Biochemist: The target is F-actin-capping protein subunit alpha from Arabidopsis thaliana: MADEEDELLETELSYDQKKEIAKWFFLNAPAGEINYVAKDLKAVLSDEEVYNEAAMEAFPVYNKTHMICLEMPSGAGDVIVSSYSEINENEYLDPRTAQVAIVDHVKQICTKVRPANDEELPSLYIEEYRYALDAEIQRYVSESYPKGMSAVNCVKGKDNEGPGSDFELVVIITAMRLSPQNFCNGSWRSVWNIDFQDESQVLDIKGKLQVGAHYFEEGNVELDAKKDFQDSTIFQSADDCAIAIANIIRHHETEYLASLEVAYSKLPDNTFKDLRRKLPVTRTLFPWQNTLQFSLTREVEKELGLGK

The starting nanobody, numbered sequentially like the target, is: ELQLVESGGGLVQAGGSLTVSCAASGFTFSAYAMAWSRQAPGKERELVATITSGGDTYYADTVKGRFTISRDNAKNTLYLQMNSLKPEDTAMYYCAASSPLWRYIDMGVEYDLWGQGTQVTVSG

Predicted structure:
């Protein structure tokens, strides 16, 4: 039966079919793991051009979706790659330094920076609010997110030069822990939209959180948890708004983190608890790249015309 | 800024006692699980004692019965009381903290923050 199906699939997959399959594997890479997927995929694909084109199309989407952090040259700090900071496909604003990072998506590096144009920056009126909020969020993140990163971007109304018009700020908080020695990786991404409403004198606050975990010692287990938040506060001075917003964000994120701990306490003894407790004692490096390649081979081999 | 600063190390004679402490700042101390690790010259780092946010403790067999870990959440301070010290206890002692952010992933097995250490030397 299997041999008959192999005989019926004698035609080679098209260039475009191979490319779309490769893109699917890139885009489905766990957070922080796209380069491991890339290495395995390169080893499996014979067509260098298919690989290169698939990577060029997938990495920009992956990088923005996962909000990767890239170090800017000359100690200028980090930039978060996101749709909220995007000037164009390869340029991302760091509002904290008023610089635009030039990004090579496939290499996942910031190659250089340039000063932002005035048109790329919010007005001085909005900047007062953005700056104050950025300071409070940096304090919160430094206390609560080991090696975490944050950014505050103006996404609507940036030309607003005074009271009388609405504007919107977005807070991004991202953290990642890659722990291959313990065979688990984790990711945290939260996005908070703050709509500053001049007429009502209210801030409408909406949050979205995505938390991921990837366990890969004796299998491939991915967890993906999402949560939405809604809140509001009074439109006040830049400093008072910043404190109130940061407190609201801290409250919701801390409460959700506590709920994750409750869910953890209910896991079966013979599942994640036992595996995670054993990892540091064994200290055995898990060859997850070979595990990914193994899974890839079974599912992709027929599609890409690879060996039996 | 998240910081752990150890103090209280020094020279002590075998059989003696010493308390080292770790001052924490920049994070909600009571929410973190805390630990002491040590590293002797030429040896691998060894976990000595842990204490959860709820106060539950665990000790390495090599120190059980001689060392006591404790925490004072009001002072943001972690302690290690070391009694009946042996020359084998000579090491750099490090304070470590495990963020609740990742606890649901690794069950508090990995520590996110480390101090610079305090030297304990046991002579005799």
């Amino acid at each position: 039966m299997a041999d008959e199906e192999d005989e019926l699939l004698e035609t080679e997959l098209s260039y475009d079919q191979k490319k779309e399959i490769a893109k699917w594997f890139f885009l489905n890479a766990p957070a922080g793991e796209i380069n491991y997927v890339a290495k395995d995929l390169k080893a499996v694909l014979s067509d260098e051009e298919v690989y290169n084109e698939a990577a060029m199309e997938a990495f920009p989407v992956y990088n923005k979706t996962h909000m990767i952090c890239l170090e800017m040259p000359s100690g200028a700090g980090d930039v978060i790659v996101s749709s909220y900071s995007e000037i164009n496909e390869n340029e991302y604003l760091d509002p904290r330094t008023a610089q635009v990072a030039i990004v090579d998506h496939v290499k996942q590096i910031c190659t250089k920076v340039r000063p932002a144009n005035d048109e790329e920056l919010p007005s001085l009126y909005i900047e007062e609010y953005r700056y104050a909020l950025d300071a409070e969020i940096q304090r919160y993140v430094s206390e609560s997110y080991p090696k975490g990163m944050s950014a505050v971007n103006c996404v609507k109304g940036k030309d607003n030069e005074g009271p009388g018009s609405d504007f919107e700020l977005v807070v991004i908080i991202t953290a990642m822990r890659l722990s291959p020695q313990n065979f688990c990786n984790g990711s945290w991404r939260s996005v908070w939209n703050i709509d500053f409403q001049d007429e009502s004198q209210v801030l409408d606050i909406k949050g979205k959180l995505q938390v991921g975990a990837h366990y890969f010692e004796e299998g491939n287990v991915e967890l993906d948890a999402k949560k939405d938040f809604q809140d509001s506060t009074i439109f006040q001075s830049a400093d008072d708004c910043a404190i109130a917003i940061a407190n609201i964000i801290r409250h919701h994120e801390t409460e959700y983190l506590a709920s994750l701990e409750v869910a953890y306490s209910k896991l079966p003894d013979n599942t994640f608890k036992d595996l995670r407790r054993k990892l540091p004692v064994t200290r055995t490096l898990f060859p997850w790249q070979n595990t990914l390649q193994f899974s890839l081979t079974r599912e992709v081999e027929k599609e890409l015309g690879l060996g039996k | 800024e998240l910081q752990l600063v150890e103090s209280g190390g020094g020279l002590v004679q075998a059989g003696g006692s010493l308390t080292v402490s770790c001052a924490a700042s920049g994070f909600t101390f009571s929410a973190y699980a805390m630990a002491w690790s040590r590293q002797a010259p030429g040896k691998e780092r060894e976990l000595v004692a842990t204490i959860t946010s709820g106060g539950d403790t665990y000790y390495a067999d090599t120190v059980k019965g001689r060392f006591t870990i404790s925490r004072d959440n009001a002072k943001n301070t972690l302690y290690l009381q070391m009694n009946s010290l042996k020359p084998e206890d000579t090491a750099m002692y490090y304070c470590a903290a495990s963020s609740p952010l990742w606890r649901y992933i690794d069950m508090g097995v990995e520590y996110d923050l480390w101090g610079q250490g305090t030297q304990v030397t046991v002579s005799g």

Structural biologist: All structures and binding effects here are computed predictions, not experimental findings.

Biochemist: The first round is p.Phe27Asn/p.Trp102His/p.Ile105Trp. Is that beneficial, detrimental or neutral?

Structural biologist: Binder Phe27 lies in CDR1, and Trp102 and Ile105 in CDR3. Their contacts are unknown because the starting design cannot be placed reliably on the target. The combination is predicted to be detrimental, so the start remains the incumbent. The variant's placement is also uncertain, leaving no structural explanation.

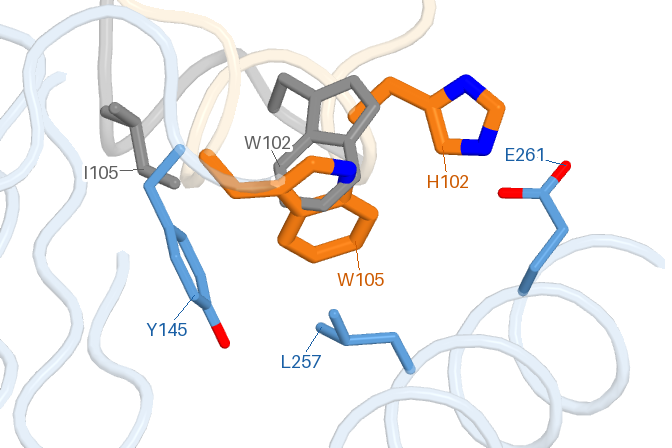
Binder edits p.Trp102His/p.Ile105Trp near target Tyr145, Leu257 and Glu261, with the old binder overlaid on the new pose, old side chains gray, new ones orange and target residues blue. Throughout, dashed lines are the polar contacts of just the one model drawn; a bond that most other predictions lack is treated as absent in the text.

Biochemist: Does p.Asp106Glu/p.Met107Asn gain affinity?

Structural biologist: Neither CDR3 residue has a known partner in the incumbent. Predicted affinity falls, so the pair is dropped. It lengthens an acid and replaces a hydrophobic side chain with an amide, but without a trustworthy pose I cannot say why it loses.

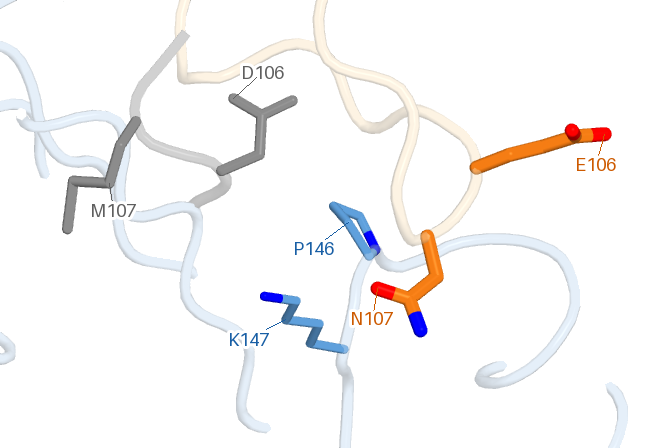
Binder edits p.Asp106Glu/p.Met107Asn near target Pro146 and Lys147, with the old binder overlaid on the new pose.

Biochemist: How does p.Ala31Thr/p.Tyr104Ile/p.Asp106Glu affect recognition of the target?

Structural biologist: Binder Ala31 is in CDR1 and the others in CDR3, again without assignable contacts. Predicted recognition improves greatly, making this the incumbent.

A credible pose now emerges. Binder Ile104 nestles against target Leu257, Leu260, Glu261 and Tyr264, a largely hydrophobic helical face suited to an aliphatic side chain. Binder Glu106 forms a salt bridge with target Arg177 and a hydrogen bond to Ser179 on the same strand, while Thr31 only grazes target Thr254. The CDR3 edits look most influential, but none is isolated, and Glu106 also appears in the previous, losing pair.

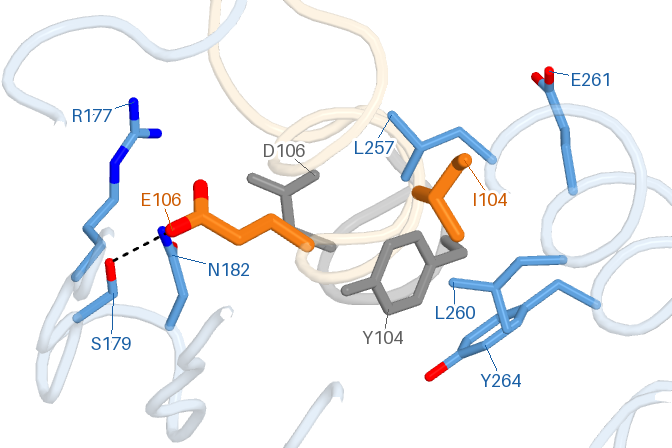
Binder edits p.Tyr104Ile/p.Asp106Glu with target Arg177, Ser179, Leu257, Leu260, Glu261 and Tyr264.

Biochemist: Is complex formation favoured or disfavoured by p.Tyr32Arg/p.Glu106Asp?

Structural biologist: Binder Tyr32, in CDR1, hydrogen-bonds to the backbone of target Glu143, and Glu106 holds target Arg177 and Ser179. Formation is predicted to be strongly disfavoured, so the incumbent stays. No dependable pose survives. Aspartate keeps the charge but may be too short to reach those partners, although losing the tyrosine could matter as much.

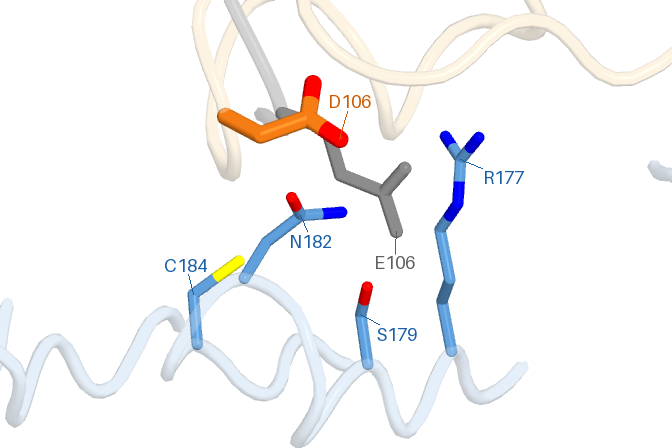
Binder edit p.Glu106Asp with target Arg177, Ser179, Asn182 and Cys184.

Biochemist: With p.Leu113Phe, would the complex be more or less stable?

Structural biologist: Binder Leu113, in CDR3, makes no consistent contact with the target. The modelled complex is about equally stable, and leucine stays. Phenylalanine finds no steady partner either. Elsewhere, binder Trp102 gains packing against target Pro146, while Ile104 and Met107 lose target Tyr264, among other changes that may cancel out.

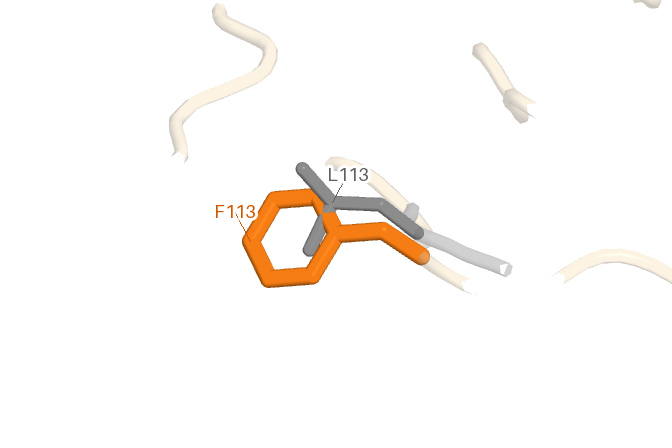
Binder edit p.Leu113Phe, with no target residue close enough to draw.

Biochemist: Does p.Arg103Lys make this a weaker binder?

Structural biologist: Arg103, in CDR3, forms a salt bridge with target Glu261. Predicted binding is essentially unchanged, so the incumbent keeps arginine. Lysine makes the same bridge, suggesting that either long, positive side chain suits this helical glutamate.

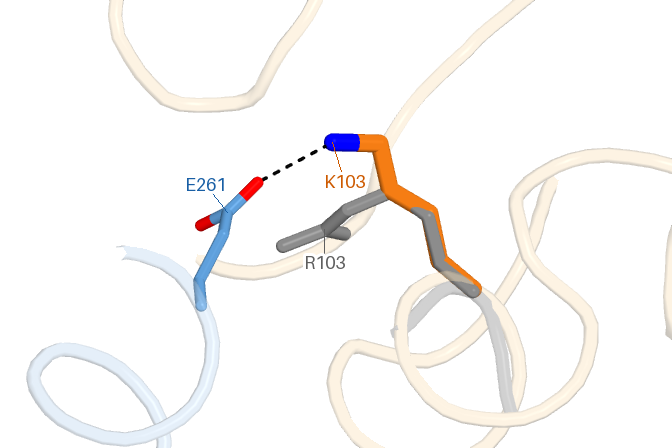
Binder edit p.Arg103Lys with target Glu261.

Biochemist: How would you label p.Leu113Tyr: beneficial, detrimental or neutral?

Structural biologist: It replaces that same leucine with no steady partner. The prediction is beneficial, and the edit joins the incumbent. Binder Tyr113 rests against Pro146 in a target loop, and binder Trp102 gains contact with that proline too. Aromatic rings often pack well against proline, but phenylalanine brings no benefit here, so the hydroxyl may help position the ring.

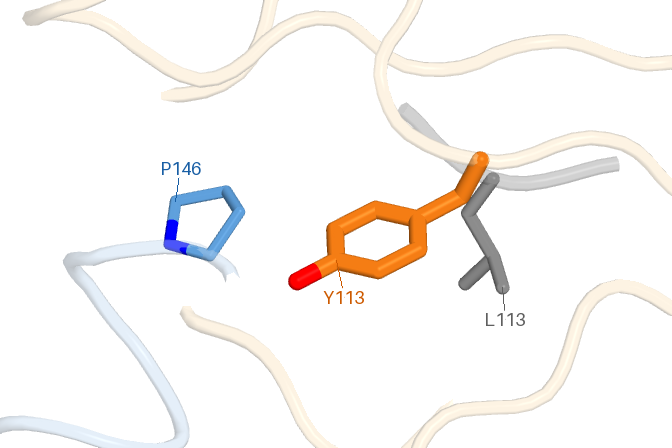
Binder edit p.Leu113Tyr with target Pro146.

Biochemist: Is p.Val109His a gain-of-affinity edit?

Structural biologist: Val109, in CDR3, just brushes target Asn182. Computed affinity is about the same, so valine stays. Histidine also only skims that asparagine, apparently adding little. Binder Glu106 picks up target Cys184, while Ile105 loses target Val211.

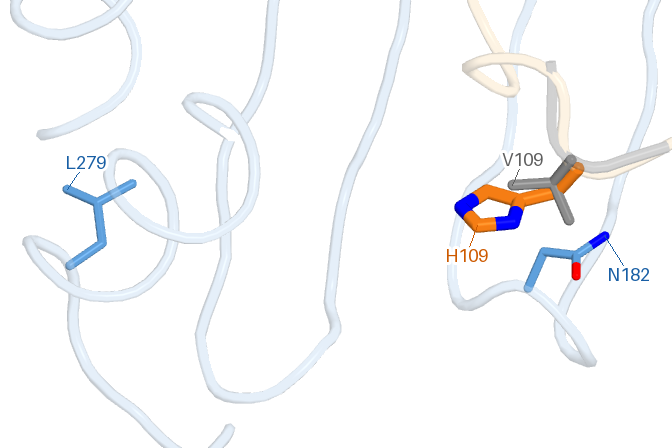
Binder edit p.Val109His with target Asn182 and Leu279.

Biochemist: Could you help me understand what p.Val109Tyr does to recognition?

Structural biologist: We begin again from valine's glancing contact with target Asn182. Predicted recognition looks essentially the same, and the incumbent stands. Yet binder Tyr109 lies against target Arg276 and Arg283, hydrogen-bonding to the former's backbone and, through its own backbone, to the latter. Binder Glu110 also gains a salt bridge with target Arg283. The contacts do not explain why all this brings no gain.

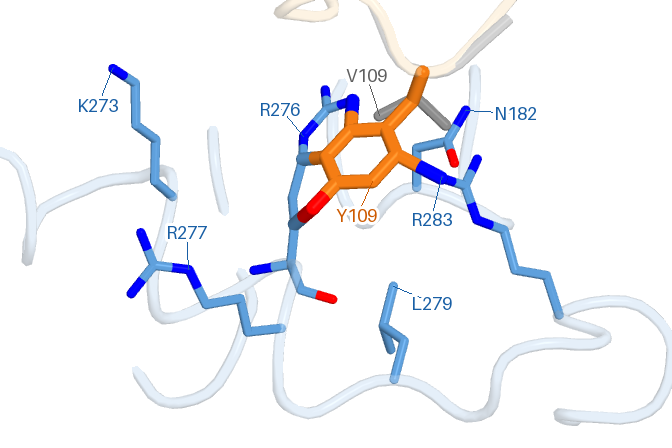
Binder edit p.Val109Tyr with target residues including Asn182, Arg276 and Arg283.

Biochemist: Does p.Trp102Gly favour or disfavour complex formation?

Structural biologist: Binder Trp102 spreads across target Pro146 and the strand residues Ala175, Met176, Arg177 and Gly186. Formation is heavily disfavoured in the prediction, so tryptophan stays. The variant cannot be placed with confidence. Glycine probably removes a broad packing surface and makes CDR3 more flexible.

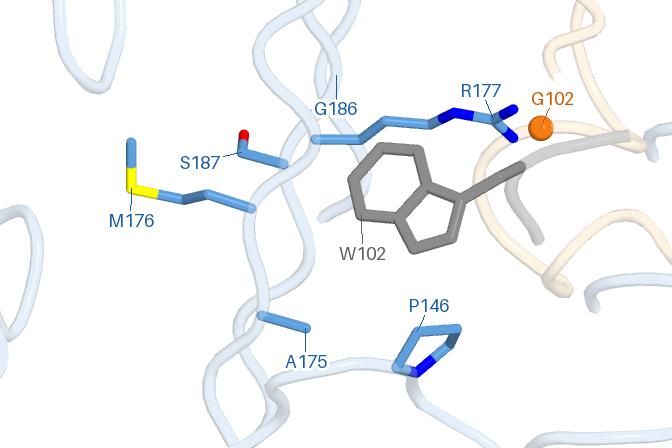
Binder edit p.Trp102Gly with target Pro146, Ala175, Met176, Arg177, Gly186 and Ser187.

Biochemist: If p.Val109Arg goes into the binder, is the complex more or less stable?

Structural biologist: The valine still offers only a light touch on target Asn182. The complex is predicted to be more stable, and this becomes the incumbent. Binder Arg109 packs against Asn182, hydrogen-bonds to its backbone and forms a salt bridge with target Glu217. Binder Glu106 also gains target Cys184. Reach combined with positive charge likely suits these target loops, and valine, histidine and tyrosine lack that combination.

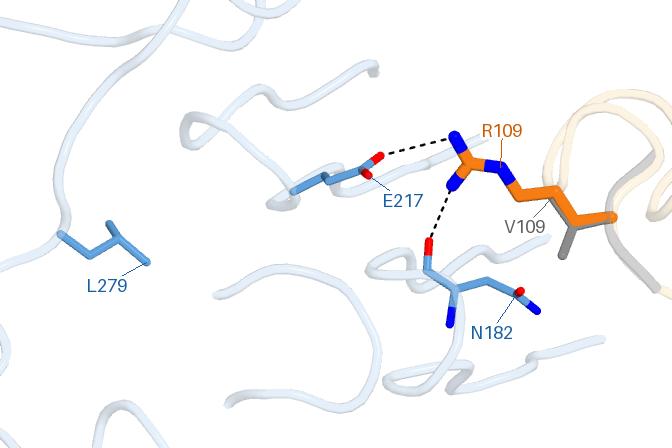
Binder edit p.Val109Arg with target Asn182, Glu217 and Leu279.

Biochemist: Does p.Gly26Thr/p.Ile105Phe weaken binding?

Structural biologist: Gly26, in CDR1, lightly touches target Ser142 and Glu143. Binder Ile105 sits against target Gly186 and Val211, and its backbone hydrogen-bonds to target Tyr215. Predicted binding is much weaker, so neither edit is kept.

Binder Thr26 grazes target Glu143, and Phe105 meets target Val211, Ala213, Tyr215, Leu223 and Tyr264, but the pose shifts. Although new hydrogen bonds form, binder Phe27, Thr28 and Trp102 lose target Glu143, Arg250 and Pro146, respectively. Added bulk at either position may push the binder out of place.

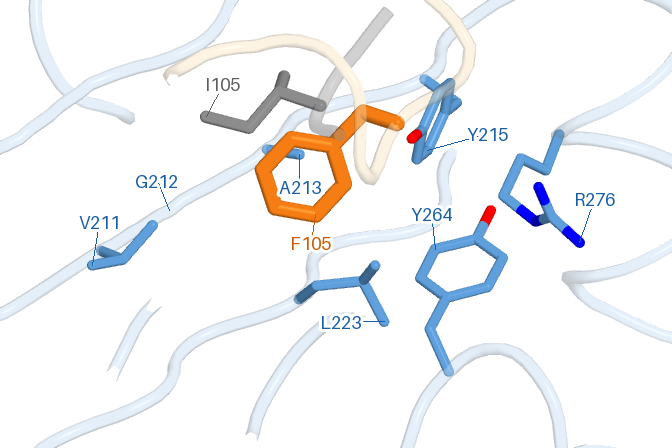
Binder edit p.Ile105Phe with target residues including Val211, Ala213, Tyr215, Leu223 and Tyr264.

Biochemist: Is p.Ile104Asn/p.Glu106Val beneficial, detrimental or neutral?

Structural biologist: Binder Ile104 covers the target helix around Leu257 and Leu260, while Glu106 engages target Arg177, Ser179 and Cys184. This round is predicted to be severely detrimental, and the incumbent holds. No reliable pose remains. A polar amide plausibly mismatches the hydrophobic patch, and valine cannot form the salt bridge, but their effects cannot be separated.

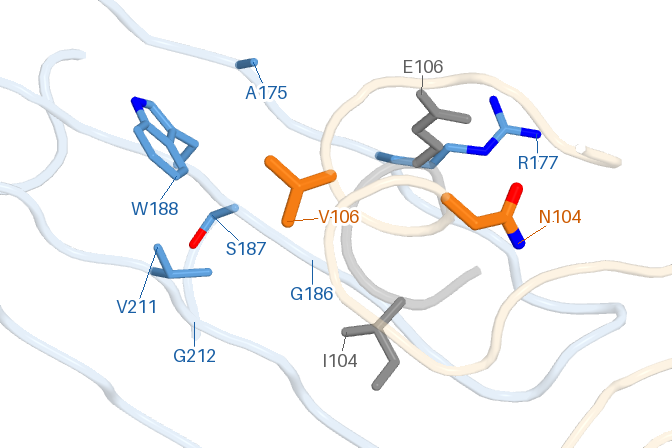
Binder edits p.Ile104Asn/p.Glu106Val near target residues including Arg177, Trp188 and Val211, with the old binder overlaid on the new pose.

Biochemist: Does p.Tyr113Trp increase affinity?

Structural biologist: Binder Tyr113 leans on target Pro146. The edit reduces predicted affinity, so tyrosine stays. Tryptophan keeps the proline contact, and the binder's Leu47, Thr50 and Tyr58 gain partners. However, binder Phe27, Ile104 and Met107 lose target Glu143, Tyr264 and Phe272, respectively. The larger ring may fit only at the expense of packing elsewhere.

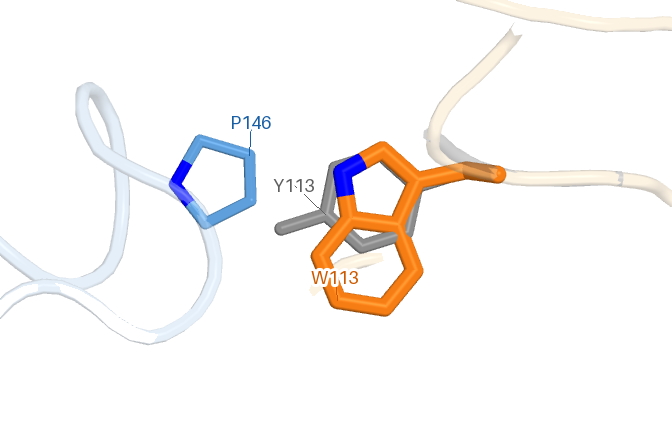
Binder edit p.Tyr113Trp near target Pro146, with the old binder overlaid on the new pose.

Biochemist: Which design ranks highest overall?

Structural biologist: The one carrying p.Ala31Thr/p.Tyr104Ile/p.Asp106Glu/p.Val109Arg/p.Leu113Tyr. It ranks far above the start, with moderate confidence in its predicted interface. Its sequence is: ELQLVESGGGLVQAGGSLTVSCAASGFTFSTYAMAWSRQAPGKERELVATITSGGDTYYADTVKGRFTISRDNAKNTLYLQMNSLKPEDTAMYYCAASSPLWRIIEMGREYDYWGQGTQVTVSG

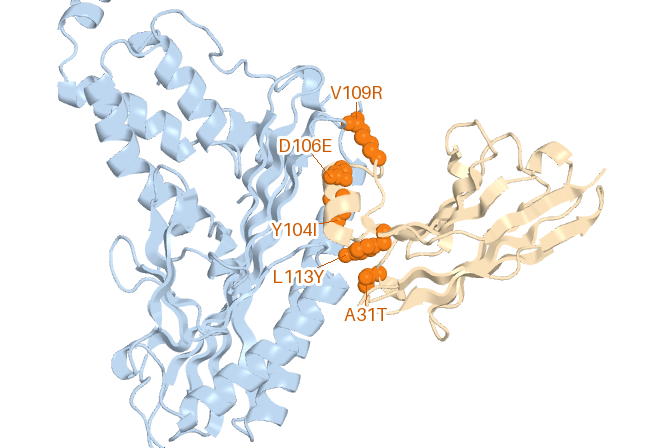
The whole final complex, with the target pale blue, the binder pale orange and side chains that differ from the start as orange spheres.

Biochemist: What does this target want from a binder?

Structural biologist: The predictions favour a CDR3 with a hydrophobic core. Binder Trp102 supplies a broad ring over the target's strands, and Ile104 an aliphatic side chain against its helix, supported by binder Leu101, Ile105 and Met107.

Around that core, they favour complementary charges: binder Glu106 and Asp112 at target Arg177, Arg109 at target Glu217, and arginine or lysine at 103 facing target Glu261. Tyrosine does best of the residues tried at binder position 113, beside target Pro146. In CDR1, Phe27 and Tyr32 hold target Glu143, and Thr28 holds target Arg250.

They argue against glycine at binder position 102 and tryptophan at 113. More tentatively, since those edits come in combinations, they disfavour a polar residue at 104, a shorter or uncharged one at 106, bulky aromatics at 105, and replacing Phe27, Tyr32 or Met107. Extra contacts alone do not ensure better predicted binding, particularly when they displace existing ones.